Q: What is the target, and where does the binder sit?

A: It is a DUF6362 family protein from Nisaea, possibly just one domain. The site is a largely hydrophobic surface of helices and loops, with charged residues along its edges.

Q: Here is the target: MTSTQIVPDPKWIKHYLKEAADTLHRLPRAYGKARLTAWPDVAQNSFAHEMSPGRTRPASPSPAAIDRLDESLGWMFACDQEQRIVVWARACGVAWRKLEDIDGRSHVTLRRIEDRGLAAIRDRLRKTPPPHVFRRPD

And here is the starting minibinder: KKEKSESKLIKELDKLKKVLEKFMKKQKNNGNSGIFAIEFLEHLFRVFEYRVERMAKSGKPSPKIQKAIKLFKKFLEEELKQ

Predicted complex (target, then binder):
């Protein structure tokens, strides 16, 4: 029993946050492409080079991916405001250099903030394990 | 009942959309520090819009909409506090 439980570490958490950002990018836009072109012109979505066209994805996300997106966004409750911003920006593929330019603090400081945010999420997940949609049982 | 709950949910989402739009206008005038807060909140709102549209098209309520609204409201309140 105990040995089969996923123990989330920061790398695992970061992987699924990146997936969540990709899923969100692929959601159909509701109204007016308009209003805010979130990050697209700012970020050469570097998440895209991890999920390059050679790794084909469906035009719309699967129901499981959307469920993981909802859960992953909920993890952000564990972060304070600045942790949430840095963690999510990195999940969306915003380069460290771009974050430095916009935030004004050094890469070292920003990485420490990301580490603290990921640790806060890990601590939450140790108390409330992730749902099985993150474990793909075979 | 679900129809009553759905109508209240849609009205609340409309209110939250207006609050978000006001916040975004204000943050555009405040420079770089607000950019990431705006982007994160917009991403959350896109999930809300997607789920509301799916509910409207299918005619079926989604319990996940309530979770998404709680998430959005919490983060919006935190950003309003600064």
């Amino acid at each position: 029993m105990t040995s089969t439980q996923i123990v989330p570490d920061p790398k695992w958490i970061k992987h699924y946050l990146k997936e969540a950002a990709d899923t969100l990018h692929r959601l159909p836009r509701a109204y007016g492409k308009a209003r805010l072109t979130a990050w697209p012109d700012v970020a050469q979505n570097s998440f895209a080079h991890e999920m390059s066209p050679g790794r084909t994805r469906p035009a719309s996300p699967s129901p499981a991916a959307i469920d993981r997106l909802d859960e992953s966004l909920g993890w952000m409750f564990a972060c304070d405001q600045e942790q949430r911003i840095v963690v999510w920006a990195r999940a969306c593929g915003v380069a460290w250099r771009k974050l430095e330019d916009i935030d004004g603090r050094s890469h070292v400081t920003l990485r420490r903030i990301e580490d603290r945010g990921l640790a806060a999420i890990r601590d939450r997940l140790r108390k409330t394990p992730p749902p099985h949609v993150f474990r793909r049982p075979d | 009942k679900k129809e009553k709950s759905e109508s209240k949910l849609i009205k609340e989402l409309d209110k939250l959309k207006k609050v978000l739009e006001k916040f975004m206008k204000k943050q555009k005038n405040n420079g770089n520090s607000g950019i990431f807060a705006i982007e994160f909140l917009e991403h959350l709102f896109r999930v809300f819009e997607y789920r509301v549209e799916r509910m409207a098209k299918s005619g079926k309520p989604s319990p996940k909409i309530q979770k998404a609204i709680k998430l959005f409201k919490k983060f919006l309140e935190e950003e309003l506090k600064q």

How should I read the effects of swaps in the binder?

A: Every structure and outcome here is computed, with nothing measured in an assay. Each mutant is built on the current lead, initially the starting design, and compared with it.

Q: True or false: the glutamate 42 to proline mutant binds less tightly than the current lead.

A: True, it is predicted to bind less tightly. Glu42, in the binder's second helix, rests against the target's Leu36, while the mutant has no reliable pose. Proline lacks a backbone amide hydrogen and may disrupt the helix.

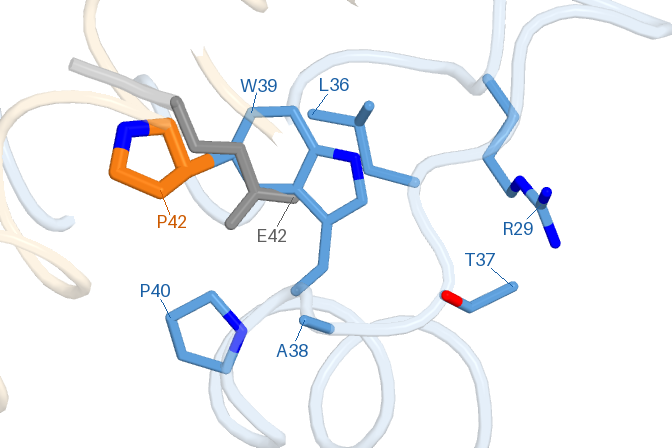
Glutamate 42 to proline near target Leu36 and Trp39, with the old side chain gray, the new one orange and target residues blue. These views use one predicted model apiece and draw its polar contacts as dashes; the text goes by what most predictions agree on, which may be fewer bonds.

Q: How would you describe the impact of glutamate 42 to glutamine on binding?

A: Negative, most likely. Again the binder cannot be placed with confidence. Glutamine suits a helix and keeps glutamate's size, so the shared loss of negative charge may matter in both swaps, though the contact with target Leu36 doesn't explain why.

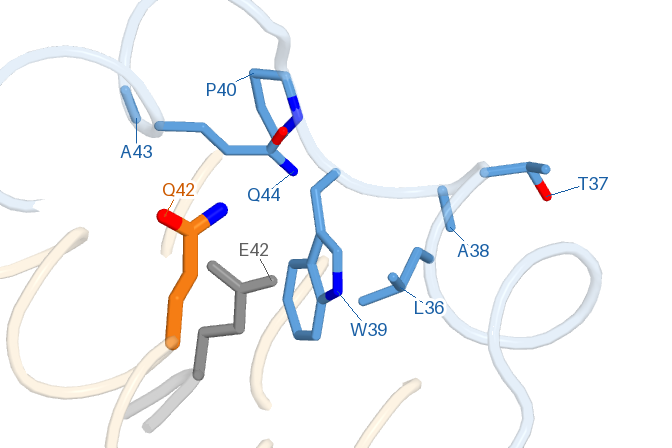
Glutamate 42 to glutamine, with target Leu36, Thr37 and Trp39.

Q: True or false: arginine 51 to isoleucine makes this a weaker binder.

A: True, it is expected to weaken. Arg51, on the second helix, forms a salt bridge with target Asp70. The mutant's placement is uncertain, but isoleucine plausibly leaves that carboxylate without a polar partner.

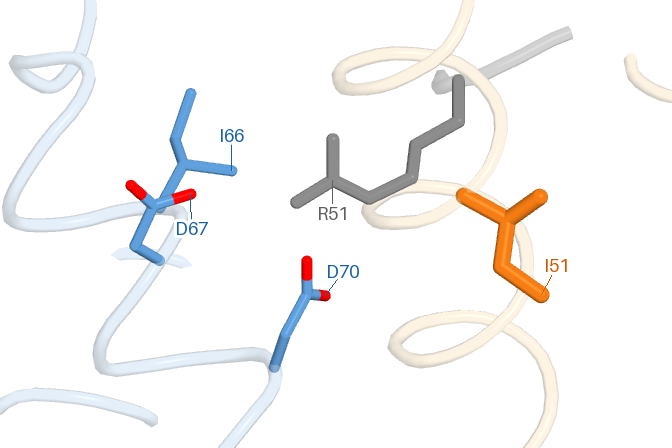
Arginine 51 to isoleucine, laid onto the earlier pose beside target Ile66, Asp67 and Asp70.

Q: Could lysine 64 to proline cost the binder some of its grip?

A: Yes, the predicted grip loosens. Lys64, early in the third helix, pairs with target Asp67, and no dependable pose emerges with proline. Losing the positive charge is a possible cause, perhaps along with backbone strain.

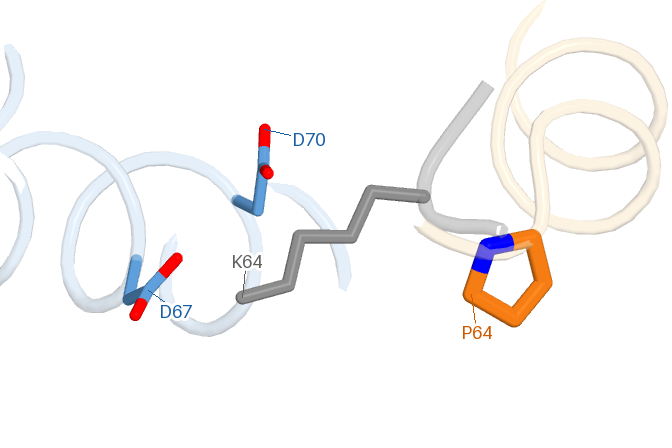
Lysine 64 to proline, laid onto the earlier pose near target Asp67 and Asp70.

Q: Is tyrosine 50 to glutamate worth synthesizing for tighter binding?

A: No, it is predicted to bind worse. Tyr50, on the second helix, lies against the target's Leu27, Pro28 and Ile66. The mutant finds no convincing arrangement, probably because a carboxylate is a poor substitute for a ring on that nonpolar patch.

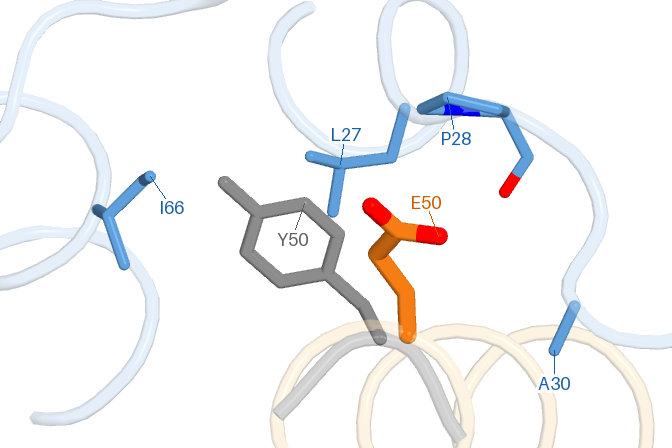
Tyrosine 50 to glutamate, with target Leu27, Pro28 and Ile66.

Q: True or false: the methionine 24 to lysine mutant binds less tightly than the current lead.

A: False; it is predicted to bind much more tightly and becomes the current lead. Met24, in the first helix, touches target Leu36, whereas Lys24 has no lasting partner. The binder shifts: its Phe36 gains target Val94, and its Leu71 leaves target Gly74. Lysine may favor this arrangement by preferring solvent, but the contacts alone don't explain so large a gain.

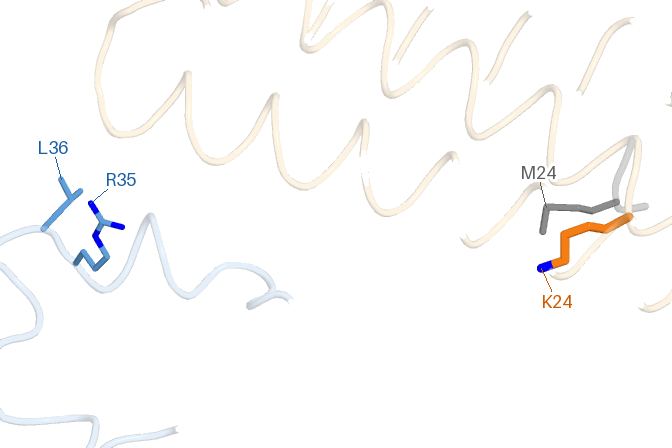
Methionine 24 to lysine, with target Arg35 and Leu36.

Q: How would you describe the impact of lysine 64 to threonine?

A: Negative, going by the prediction. The salt bridge to target Asp67 disappears, and Thr64 makes no consistent contact. As the pose moves, binder Lys67 loses target Glu71, and binder Lys24 nears the like-charged target Arg35. Threonine and proline both remove the charge at position 64, which suggests that it matters.

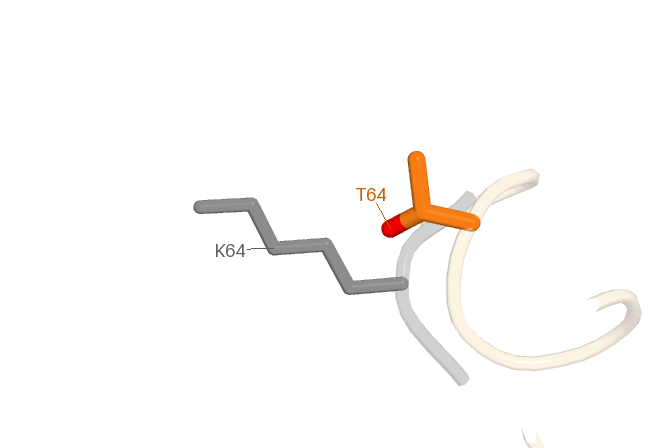
Lysine 64 to threonine, with the old binder laid onto the new pose and no target residue close enough to draw.

Q: True or false: lysine 67 to isoleucine weakens the binder.

A: False; predicted binding barely shifts, and the current lead stays. Lys67, on the third helix, forms a salt bridge with target Glu71, while Ile67 has no regular contact in the adjusted pose. That bridge seems dispensable, perhaps because water competes for both charges.

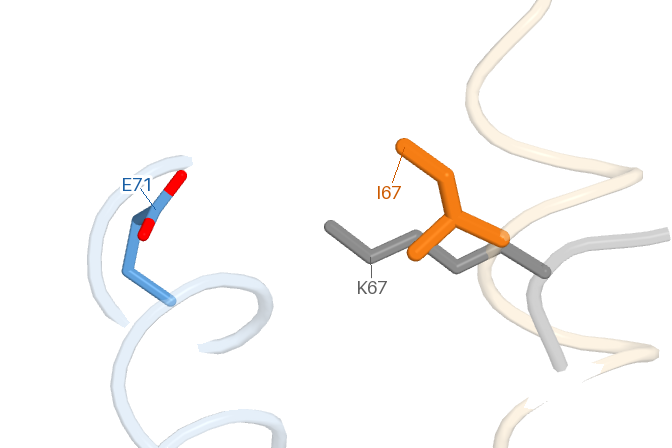
Lysine 67 to isoleucine, with target Glu71.

Q: Could arginine 51 to histidine cost the binder some grip?

A: No, the modelled grip tightens, and this mutant is the new lead. Arg51 by now bridges both Asp67 and Asp70 of the target. With a shift in pose, His51 instead sits against Asp70 and hydrogen-bonds to it. Given the isoleucine result, the position appears to need a polar partner for Asp70, and a compact ring may fit better than a long charged chain.

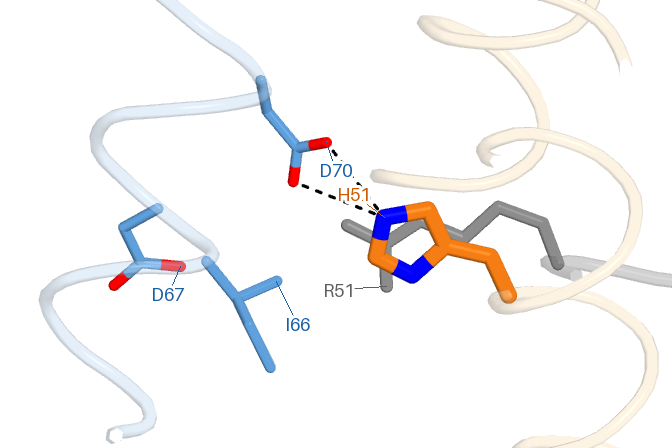
Arginine 51 to histidine, with target Ile66, Asp67 and Asp70.

Q: With His51 in place, is lysine 64 to threonine worth synthesizing?

A: No, it is expected to bind far worse. Thr64 touches target Asp70 but gives up the salt bridge to Asp67, and binder Leu71 loses target Leu73. With Arg51 gone, Lys64 may matter more as Asp67's remaining charged partner.

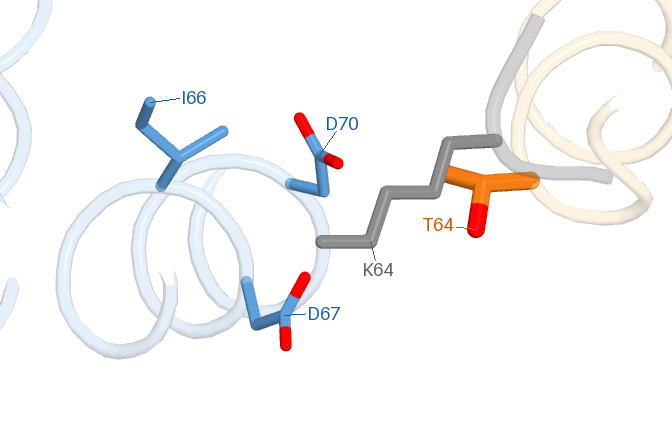
Lysine 64 to threonine, with target Ile66, Asp67 and Asp70.

Q: True or false: the arginine 46 to isoleucine mutant binds less tightly than the current lead.

A: True, and the predicted loss is large. Arg46, on the second helix, hydrogen-bonds to the backbone of target Leu27 and Pro28 and lies along Leu27 and Arg29, despite the latter's like charge. Ile46 only grazes target Leu24 and Leu27. The binder moves, parting its Glu53 from target Ala30 and its Leu71 from target Leu73. The backbone bonds probably anchor this target loop.

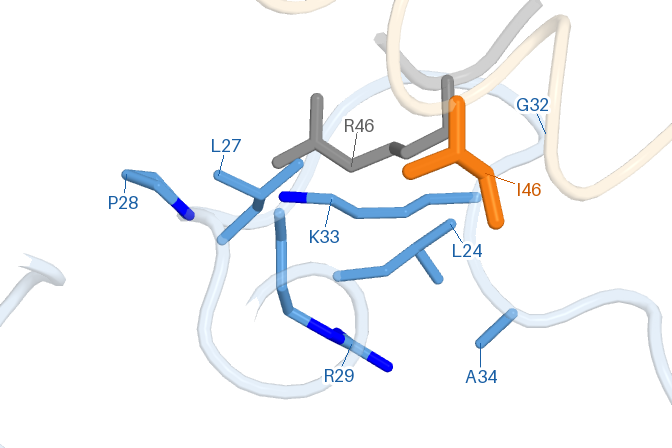
Arginine 46 to isoleucine, with target Leu24, Leu27, Pro28 and Arg29.

Q: What is the impact of glutamate 53 to tyrosine on binding?

A: Most likely negative. Both side chains meet target Ala30 from the second helix, so the bigger ring gains no new partner. The contacts don't account for the predicted decline.

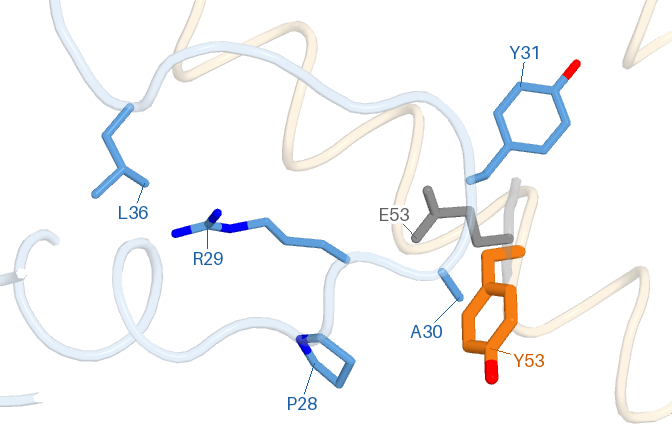
Glutamate 53 to tyrosine, with target Arg29, Ala30 and Tyr31.

Q: True or false: leucine 71 to isoleucine makes it a weaker binder.

A: False, it is predicted to be stronger and takes over as the current lead. Leu71, on the third helix, contacts target Leu73 and Phe77; Ile71 keeps only Phe77. The binder resettles, its Lys17 reaching target Trp39 and its Glu53 leaving target Ala30. Isoleucine branches closer to the backbone, so the benefit may lie in how the whole binder seats.

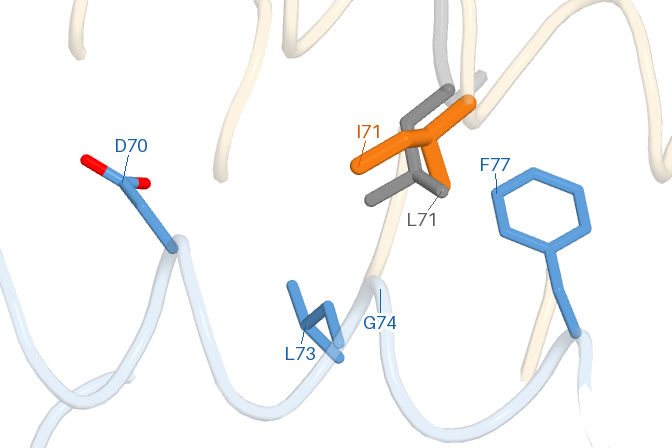
Leucine 71 to isoleucine, with target Leu73, Gly74 and Phe77.

Q: Could phenylalanine 36 to leucine loosen the grip?

A: No, the computed grip stays about the same, and the current lead keeps Phe36. From the second helix, that ring sits among target Ile85, Ala89, Val94, Leu99 and Ile102. Leucine retains Ile85, Leu99 and Ile102. The pose shifts, separating binder Lys17 from target Trp39, binder Arg46 from target Leu27, and binder Glu53 from target Leu36, which it touches in the current lead. The pocket seems content with a smaller hydrophobic group.

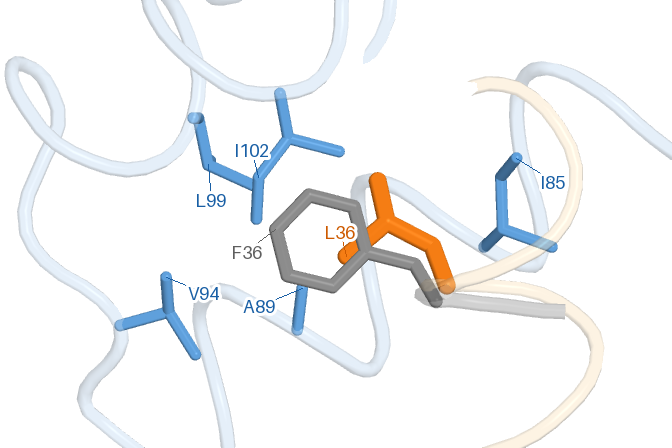
Phenylalanine 36 to leucine, with target Ile85, Ala89, Val94, Leu99 and Ile102.

Q: Is alanine 37 to leucine worth making if I want tighter binding?

A: No, its predicted binding is much worse. Ala37, on the second helix, just brushes target Ile85, whereas leucine presses on Gln81 and Ile85. In the altered pose, binder Glu39, Phe45 and Glu53 gain target Trp39, Leu36 and Ala30, respectively. But binder Lys17, Arg46 and Glu53 lose target Trp39, Leu24 and Leu36. The extra bulk probably levers the helix out of position.

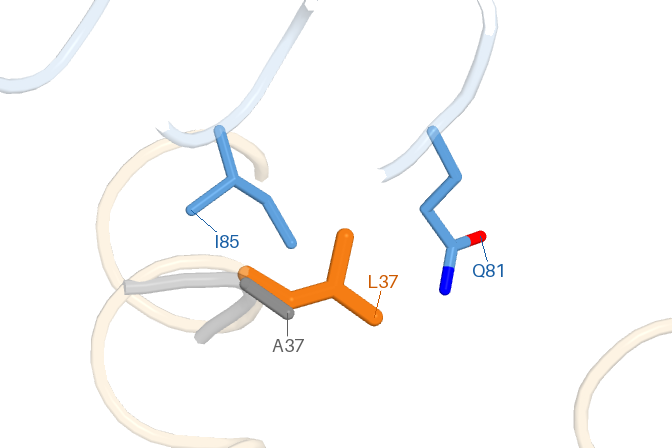
Alanine 37 to leucine, with target Gln81 and Ile85.

Q: True or false: the arginine 46 to tyrosine mutant binds less tightly than the current lead.

A: True, much less tightly in the prediction. Tyrosine keeps the contacts with target Leu24, Leu27 and Arg29, but not the hydrogen bonds to the Leu27 and Pro28 backbone. The binder also shifts, its Lys17 and Glu53 losing target Trp39 and Leu36. Like isoleucine, tyrosine removes the charge repulsion yet fares badly, which points to those bonds as arginine's main contribution.

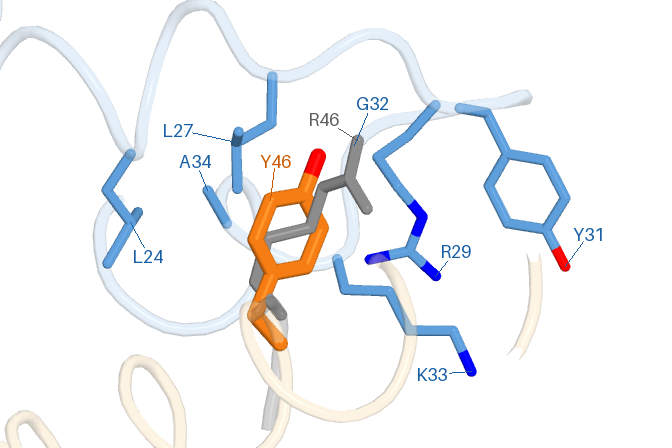
Arginine 46 to tyrosine, with target Leu24, Leu27 and Arg29.

Q: How would you describe lysine 64 to threonine now that Ile71 is present?

A: Negative again, by prediction. The salt bridge to target Asp67 gives way to a glancing touch on Asp70, and binder Lys17 loses target Trp39. Across these backgrounds, short, neutral threonine appears unable to replace lysine's charge and reach.

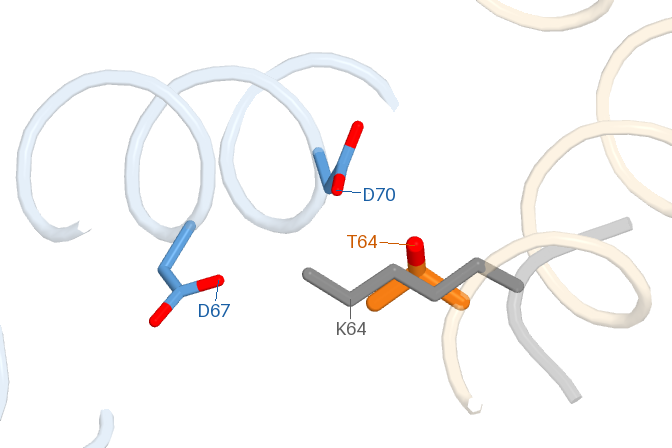
Lysine 64 to threonine, with target Asp67 and Asp70.

Q: True or false: glutamate 39 to leucine makes it a weaker binder.

A: True, it is expected to be weaker. Glu39, on the second helix, lies against target Asn45, while leucine scarcely reaches target Ala43 and Cys92. The pose changes, and binder Lys17 and Glu53 again lose target Trp39 and Leu36. A polar side chain may suit the asparagine better.

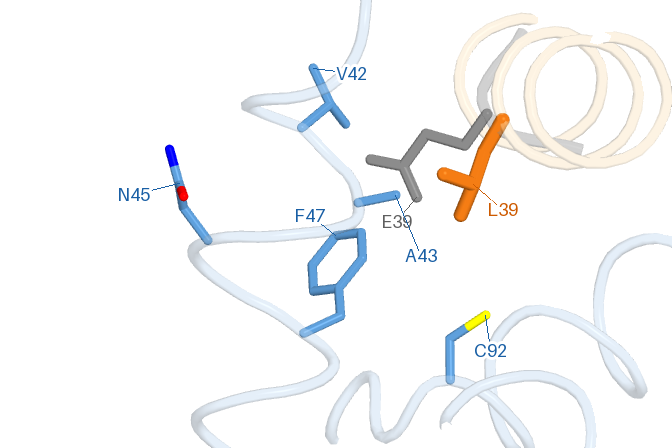
Glutamate 39 to leucine, with target Ala43, Asn45 and Cys92.

Q: Which design comes out best?

A: The one combining methionine 24 to lysine, arginine 51 to histidine and leucine 71 to isoleucine. It has a confidently modelled interface and is predicted to bind far better than the start.

Its sequence is: KKEKSESKLIKELDKLKKVLEKFKKKQKNNGNSGIFAIEFLEHLFRVFEYHVERMAKSGKPSPKIQKAIKIFKKFLEEELKQ

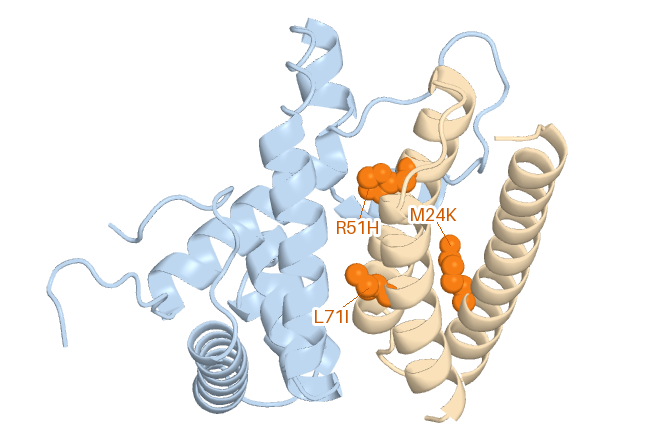
The final complex, with the target pale blue, the binder pale orange and the side chains that differ from the start as orange spheres.

Q: What does this target want from a binder?

A: The predictions favor a hydrophobic core with well-placed polar partners around it. The binder's second helix carries much of the interface: phenylalanine or leucine at 36 in the target's Ile85 pocket, small Ala37 beside it, and Tyr50 against target Leu27, Pro28 and Ile66. Binder Phe40, His43, Leu44, Val47 and Phe75 also line the core, though no swap tests them.

The favored polar partners are binder Arg46 for the target's loop backbone, His51 for target Asp70, and Lys64 for target Asp67. The binder's Lys67 looks replaceable. Its Lys24 and Ile71 seem to help through overall seating, and glutamate is preferred at 39, 42 and 53 over the alternatives tried.

The predictions argue against proline at 42 or 64, bulk at 37, a negative charge at 50, and giving up the polar bonds at 46, 51 or 64.